# Mutating a minibinder against a BFD-like [2Fe-2S]-binding domain

A phenylalanine, set in a loop between a cysteine and a histidine, marks this site on a BFD-like [2Fe-2S]-binding domain-containing protein from Planctomycetota. The site also takes in a glycine-rich loop and helices bearing charged side chains.

Target sequence: MDDDDNLCLCFHVSKRKVIQYIRVNKPTVASQLSECYGAGTGCGWCRPFLKRLMDQAEPESVELPDPQNYASDRAVYREQKREAENR

Starting binder, 93 residues: NNNPIAYYLGRGPAMQDEAVEIFEEGTNGFEEWYKKLKAQGMSEIERKDLIRHVRRRISDIDIALQKIKSSRKRRKLRSLRRRLKRLLKKILQ

Here is the predicted structure of the unmutated complex.
């Protein structure tokens, strides 16, 4: 995943914007990440990846999936969650 | 930009369906997040942030209601707005 690739696909928040937010604001509570243009407040798929970036001393070193796998896994996640809510 | 929903509203019926789905997923997420924060003891910082984001989401739905014409989508959006307004009252208490 490159810096211009979106980490939040719901609101089109790029990896670069998230890392810049973390470096400047040093968030310690998960709700603070949503101040980064609403990241994580849509489908919820990106939340574990946002937390992984927040938990690292060097967020740039975190390995993130390539954009195609990231998007396809998100689609699976959303379908599974939709099915659980319709039980 | 400050209006994340604008991307979807101008791009036709399929993208409007996506926006409504995202709003529903987000509403579910805010409700779940409130429950977790309340159970662990919500700090003032967390409360303030949650209030801001829930209010912003209500505003985004109101913008969507100005542009989406489908009765089915509008009914769903109004239902989500009611859920978010109820959540906001709980957070403010």
């Amino acid at each position: 995943m490159d810096d211009d690739d979106n980490l939040c696909l719901c609101f089109h928040v790029s990896k670069r914007k998230v890392i810049q937010y973390i470096r400047v604001n040093k968030p310690t509570v998960a709700s603070q990440l949503s101040e980064c243009y609403g990241a994580g407040t849509g489908c919820g798929w990106c939340r574990p990846f946002l937390k992984r970036l927040m938990d690292q001393a060097e967020p740039e070193s975190v390995e993130l999936p390539d954009p195609q796998n990231y998007a396809s896994d998100r689609a699976v996640y959303r379908e599974q969650k939709r099915e659980a809510e319709n039980r | 930009n400050n209006n994340p929903i604008a991307y979807y509203l101008g791009r036709g019926p399929a993208m409007q369906d996506e926006a409504v789905e995202i709003f529903e997923e987000g509403t579910n997420g805010f409700e779940e997040w409130y429950k977790k924060l309340k159970a662990q003891g919500m700090s003032e910082i967390e409360r303030k942030d949650l209030i801001r984001h829930v209010r912003r989401r209500i505003s985004d739905i109101d913008i969507a209601l100005q542009k989406i014409k489908s009765s089915r989508k509008r009914r769903k959006l109004r239902s989500l707005r009611r859920r978010l307004k109820r959540l906001l009252k709980k957070i403010l208490q």

Nothing here is measured in a lab: every structure and every outcome is a computed prediction.

At the start, the binder's helix 1 lies against target C10 and H12, helix 2 runs past target T41, G42 and C43, and helix 3 meets target S34 and E35. Each variant is built on the best design so far and compared with it. Residues belong to the binder unless marked as the target's.

1. Predicted binding after W33S/R57N is much weaker. W33 in helix 2 rests against target S31, while R57 in helix 3 touches target F11 and hydrogen-bonds to target T41. With both shortened, the binder has no reliable placement. Either loss could be responsible, and neither mutation is kept.

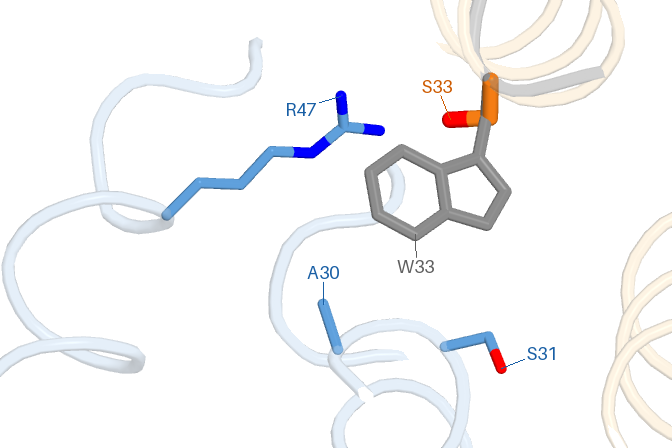
W33S overlaid on the earlier pose near target A30, S31 and R47, with the old side chain gray, the new one orange and target residues blue. These views use one predicted model apiece and draw its polar contacts as dashes; some don't hold up in repeat predictions, and the text doesn't count them.

2. Variant E46Y, modelled against the target, shows a large loss in affinity. E46 in helix 3 lies against target V29. Tyrosine replaces a flexible acid with a bulky ring that may not fit there, though the modelled complex is too uncertain to confirm this.

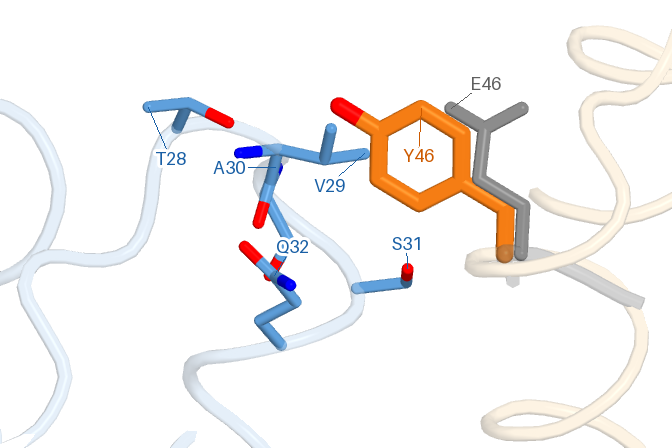
E46Y overlaid on the earlier pose, beside target T28 through Q32.

3. In the H53R variant, the binder's predicted hold on the target is far weaker. H53 in helix 3 sits against target S34 and hydrogen-bonds to it. Arginine is longer and positively charged, which may suit this close contact poorly, and no convincing complex emerges.

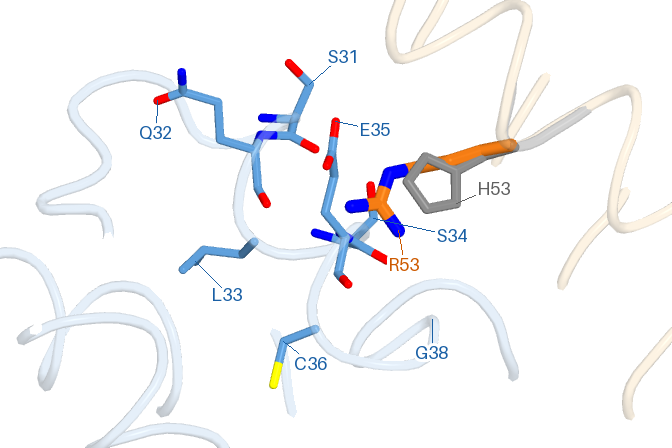
H53R overlaid on the earlier pose, near target S31, S34 and E35.

4. G29N renders the binder stickier toward the target in the prediction. G29 in helix 2 only grazes target R47, whereas asparagine hydrogen-bonds to target K81 and the backbone of target G42 and C43. The binder shifts, bringing W33 against target R47 and breaking G26's backbone bond to target G42. An amide plausibly suits the accessible backbone of a glycine-rich loop. G29N is carried forward.

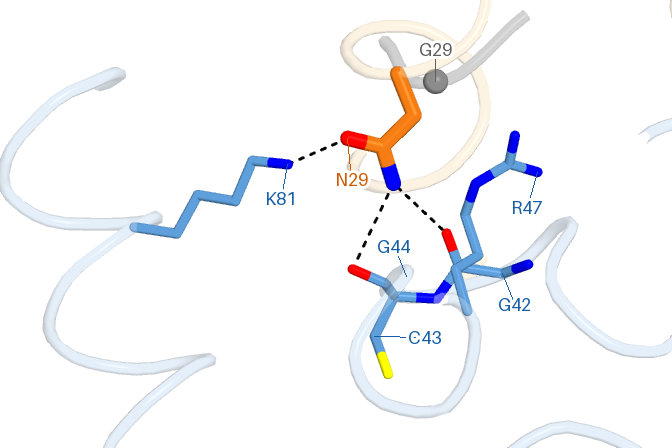
G29N with target G42, C43, G44, R47 and K81.

5. R57N is worth a look, because it severely impairs predicted binding. R57 hydrogen-bonds to both the backbone and side chain of target T41, and asparagine is probably too short to do so. Even with W33 intact, the binder finds no dependable position.

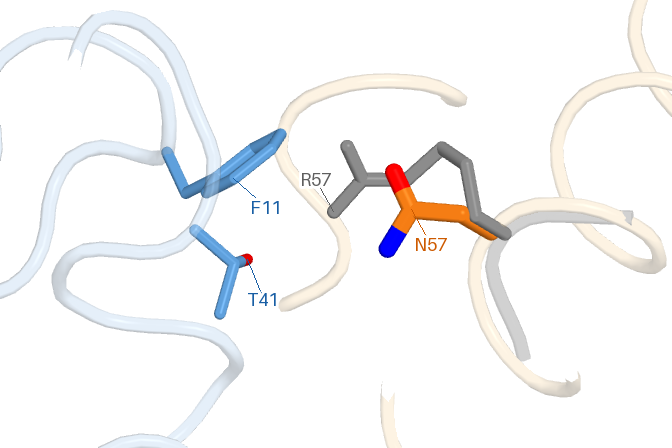
R57N overlaid on the earlier pose, near target F11 and T41.

6. In this binder, E21I/R52W does not appreciably alter predicted binding. Isoleucine in helix 2 gives up a salt bridge to target R82. Tryptophan in helix 3 gives up one to target E35 but still lies against it, and H53 loses contact with target T41. The two bridges appear dispensable in this combination. The variant is not adopted.

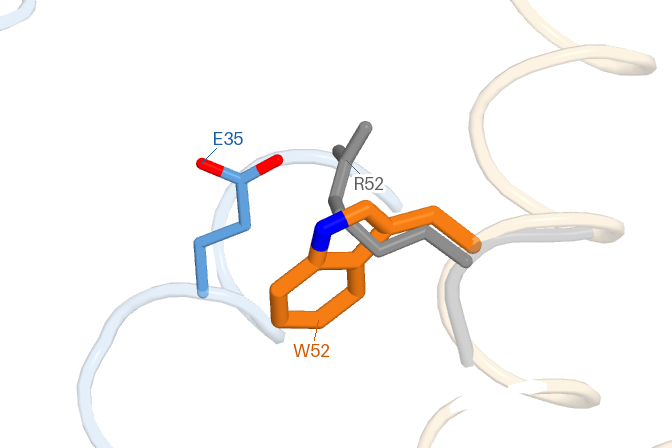
R52W beside target E35.

7. Computed binding after R57H is much weaker. Histidine only brushes target T41, and arginine's hydrogen bonds to it are gone. As with asparagine, a polar group alone seems insufficient without arginine's reach or charge.

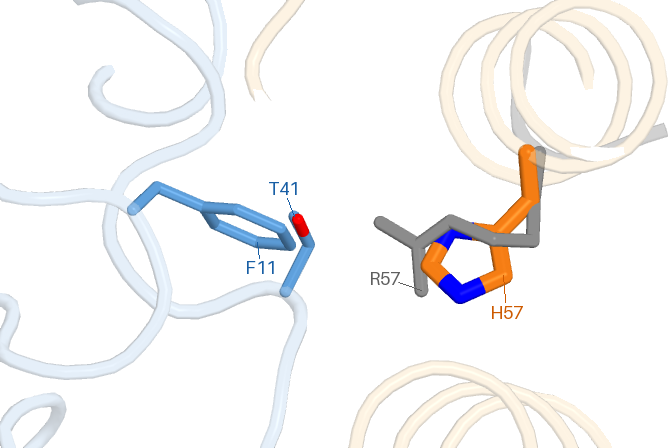
R57H with target F11 and T41.

8. Variant N28E/R57H shows a large predicted loss in affinity. N28 in helix 2 hydrogen-bonds to target E85, so glutamate would set one acid against another. No trustworthy pose results, but R57H is damaging enough alone that N28E's share is unknown.

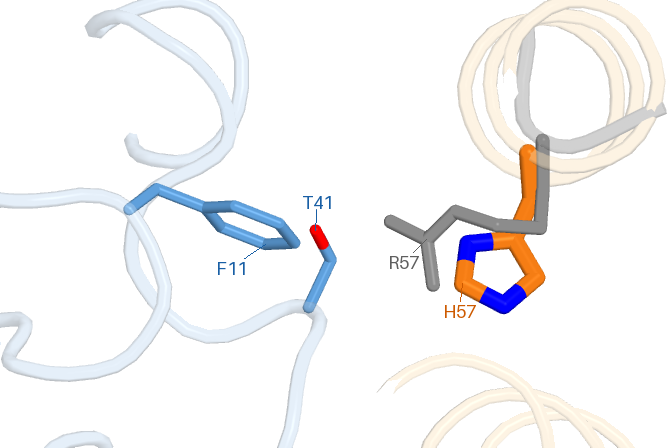
R57H from N28E/R57H, overlaid on the earlier pose near target F11 and T41.

9. In the N29H/R52E variant, the binder's modelled hold is far weaker. A ring replaces the amide that bonds to target G42, C43 and K81, and an acid replaces the arginine paired with target E35. The binder cannot be placed with confidence, and this variant does not separate the two effects.

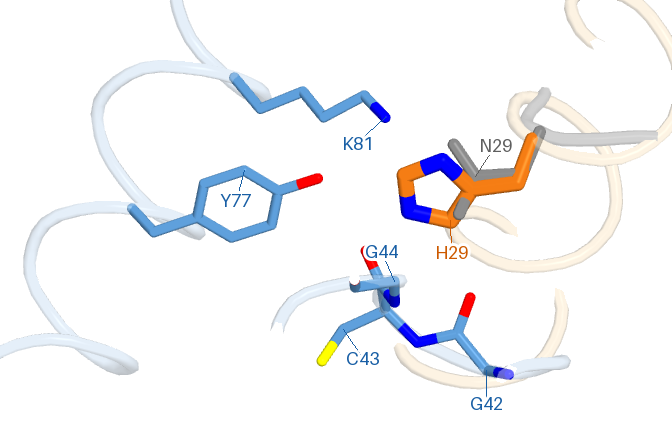
N29H overlaid on the earlier pose, near target G42, C43, G44, Y77 and K81.

10. H53Q is predicted to make the binder stickier toward the target. Like histidine, glutamine hydrogen-bonds to target S34 and the backbone of target S31, and nestles against target S34 and T41. The unchanged contacts do not explain the gain. H53Q joins G29N in the best design so far.

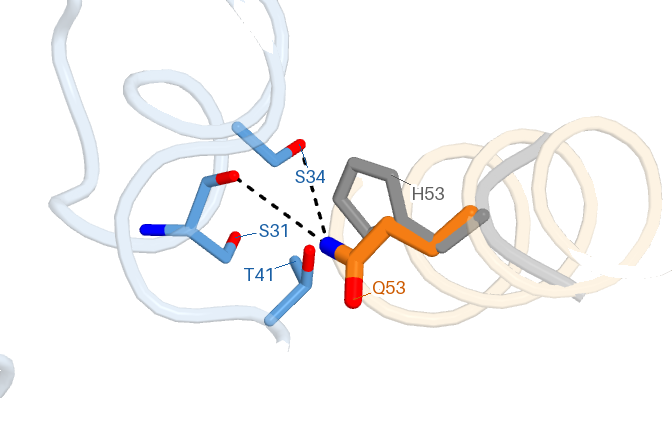
H53Q with target S31, S34 and T41.

11. D49V deserves a look, because it sharply impairs computed binding. D49 in helix 3 hydrogen-bonds to target S31, whereas valine makes no lasting contact. The binder shifts, Q53 loses its bonds to target S31 and S34, and R52 no longer presses on target E35. Aspartate may therefore hold this stretch of helix in position.

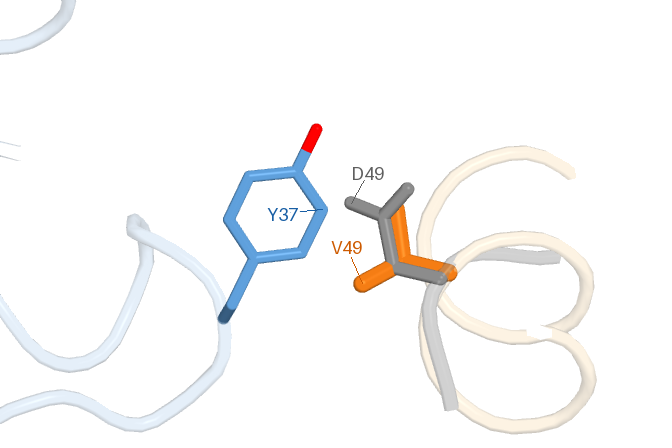
D49V near target Y37, with the old binder overlaid on the new pose.

12. In this binder, N29D greatly reduces predicted binding. N29 bonds to target G42, C43 and K81, but with aspartate no credible complex forms. The two side chains have nearly the same shape, so the likely cause is the added negative charge or the loss of the amide's hydrogen-bond donor.

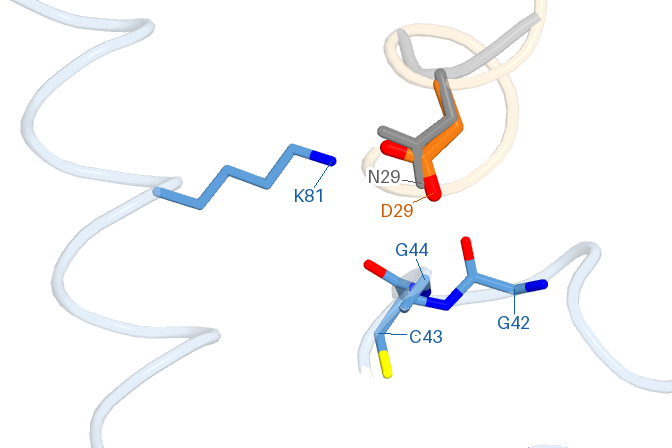
N29D overlaid on the earlier pose, near target G42, C43, G44 and K81.

13. Modelled binding after I22A is weaker. Alanine in helix 2 still touches target C10 and F11, but contacts rearrange around it. F23 gains one with target F11, for example, while N2, P4 and Y7 lose theirs with target Y37, F11 and H12, respectively. Isoleucine's larger nonpolar surface probably fills this patch better.

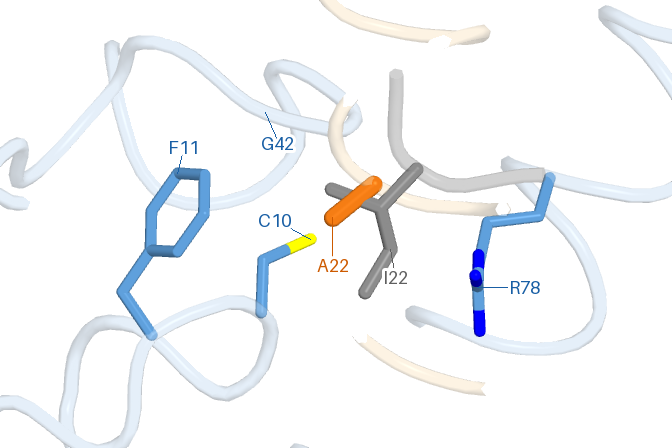
I22A with target C10, F11, G42 and R78.

14. Variant I22Q shows a large loss in computed affinity. Glutamine also reaches target C10 and F11, while other changes include the loss of E18's salt bridge to target R78. Since it fares worse than alanine, a polar amide on this hydrophobic patch seems costlier than a small side chain.

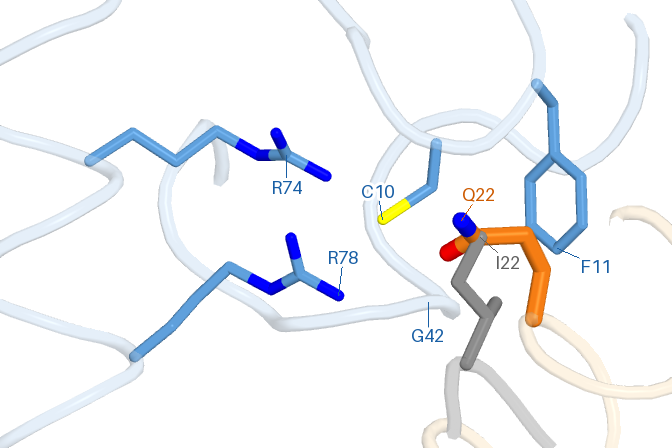
I22Q with target C10, F11, G42, R74 and R78.

15. In the E46D variant, the binder's predicted hold is essentially unchanged. Neither acid makes a persistent target contact in this design, which may explain the tolerance. Elsewhere, I5 meets target F11 and Q53 loses its bonds to target S31 and S34. E46 stays.

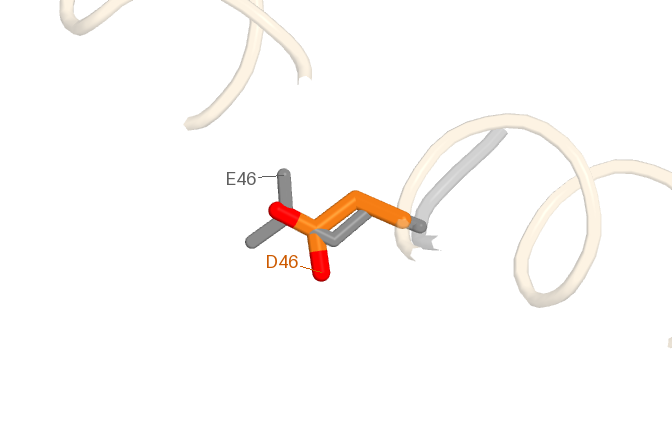
E46D, with no target residue close enough to draw.

16. N28H/K36E renders the binder stickier toward the target, as modelled. Histidine keeps the hydrogen bond to target E85 and also leans on target K81. Farther along helix 2, glutamate replaces a lysine that had no regular partner and forms a salt bridge with target R47. N29 trades its bonds to target C43 and K81 for others, including one to the backbone of target G40. Either mutation could supply the gain, and both are carried forward.

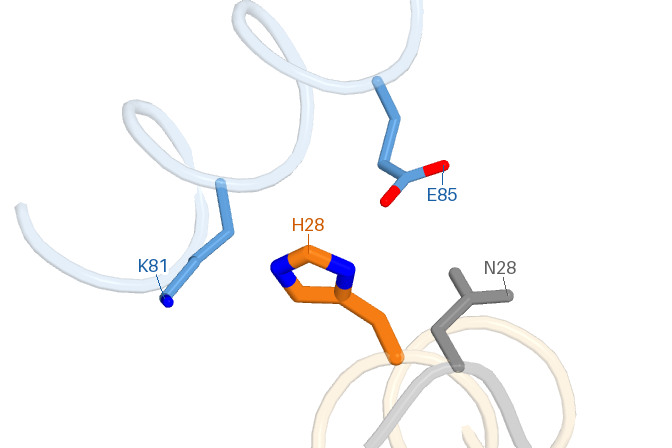
N28H with target K81 and E85.

17. N29S/R52E merits a look, because it impairs predicted binding. Serine bonds to target R47 but lacks asparagine's bonds to the backbone of target G40 and G42. E52 hardly meets target E35, ending that salt bridge. W33 also leaves target T41, and E36 loses its bridge to target R47. The pair alone cannot show which mutation matters more.

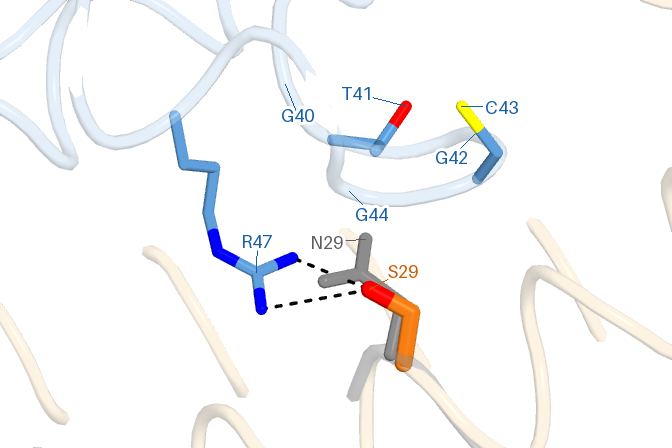
N29S from N29S/R52E, with target G40 through G44 and R47.

18. In this binder, N29S alone greatly reduces predicted binding. Serine bonds to the backbone of target G42 and C43 but lacks asparagine's snug fit against target C43 and G44, and W33 again leaves target T41. Serine may be too small to span the loop. The loss is milder with R52E present, which the contacts do not clearly explain.

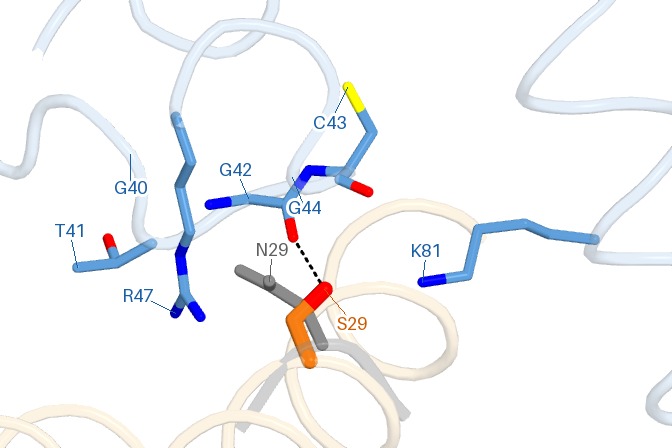
N29S with target G40 through G44, R47 and K81.

19. Predicted binding after Y8L is about the same. Y8 in helix 1 hydrogen-bonds to the backbone of target C10, while leucine keeps no consistent contact. That bond apparently contributes little, and the mutation is not adopted.

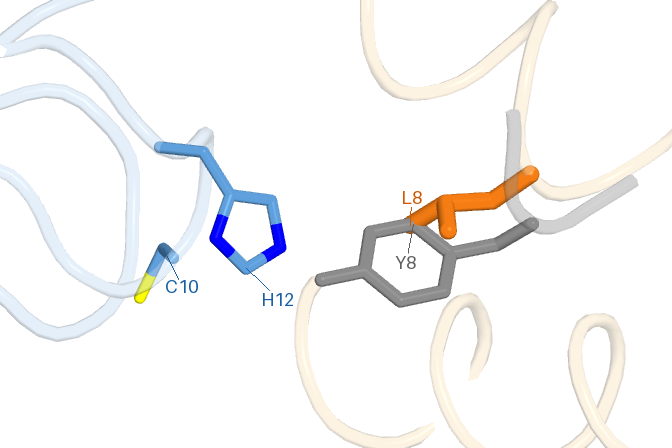
Y8L with target C10 and H12.

The best design overall is variant 16, which carries N28H/G29N/K36E/H53Q. Its interface is modelled with confidence, and its predicted binding is far stronger than that of the starting binder.

Final sequence: NNNPIAYYLGRGPAMQDEAVEIFEEGTHNFEEWYKELKAQGMSEIERKDLIRQVRRRISDIDIALQKIKSSRKRRKLRSLRRRLKRLLKKILQ

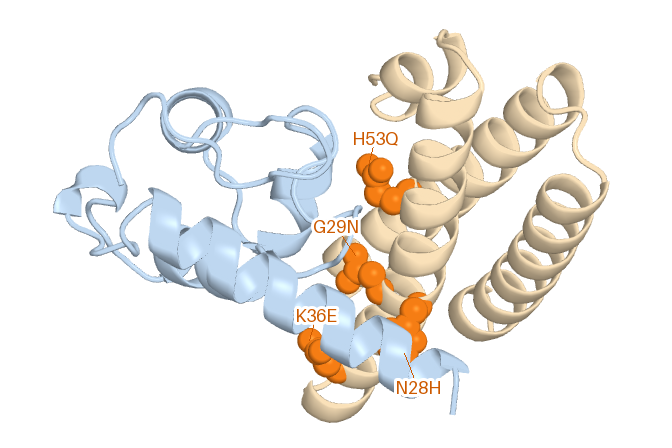
The final complex, with the target pale blue, the binder pale orange and side chains that differ from the start as orange spheres.

The predictions favor a binder that grips the target's glycine-rich loop with well-matched polar side chains: asparagine at binder position 29 for the loop backbone, and arginine at 57 for target T41. On helix 3 they favor aspartate at 49 and glutamine at 53, facing target S31 and S34. On helix 2 they favor a sizeable hydrophobic residue at 22 against target F11, along with H28 and E36, tested only together, facing target K81, E85 and R47. W33 lies against target S31, T41 and R47, though its contribution is never isolated.

The predictions disfavor shortening R57, putting aspartate or serine at 29, making 22 small or polar, and placing tyrosine at 46, valine at 49 or arginine at 53. They leave more freedom at binder positions 8, 21 and 52, where a hydrogen bond or salt bridge can go with little change in expected binding.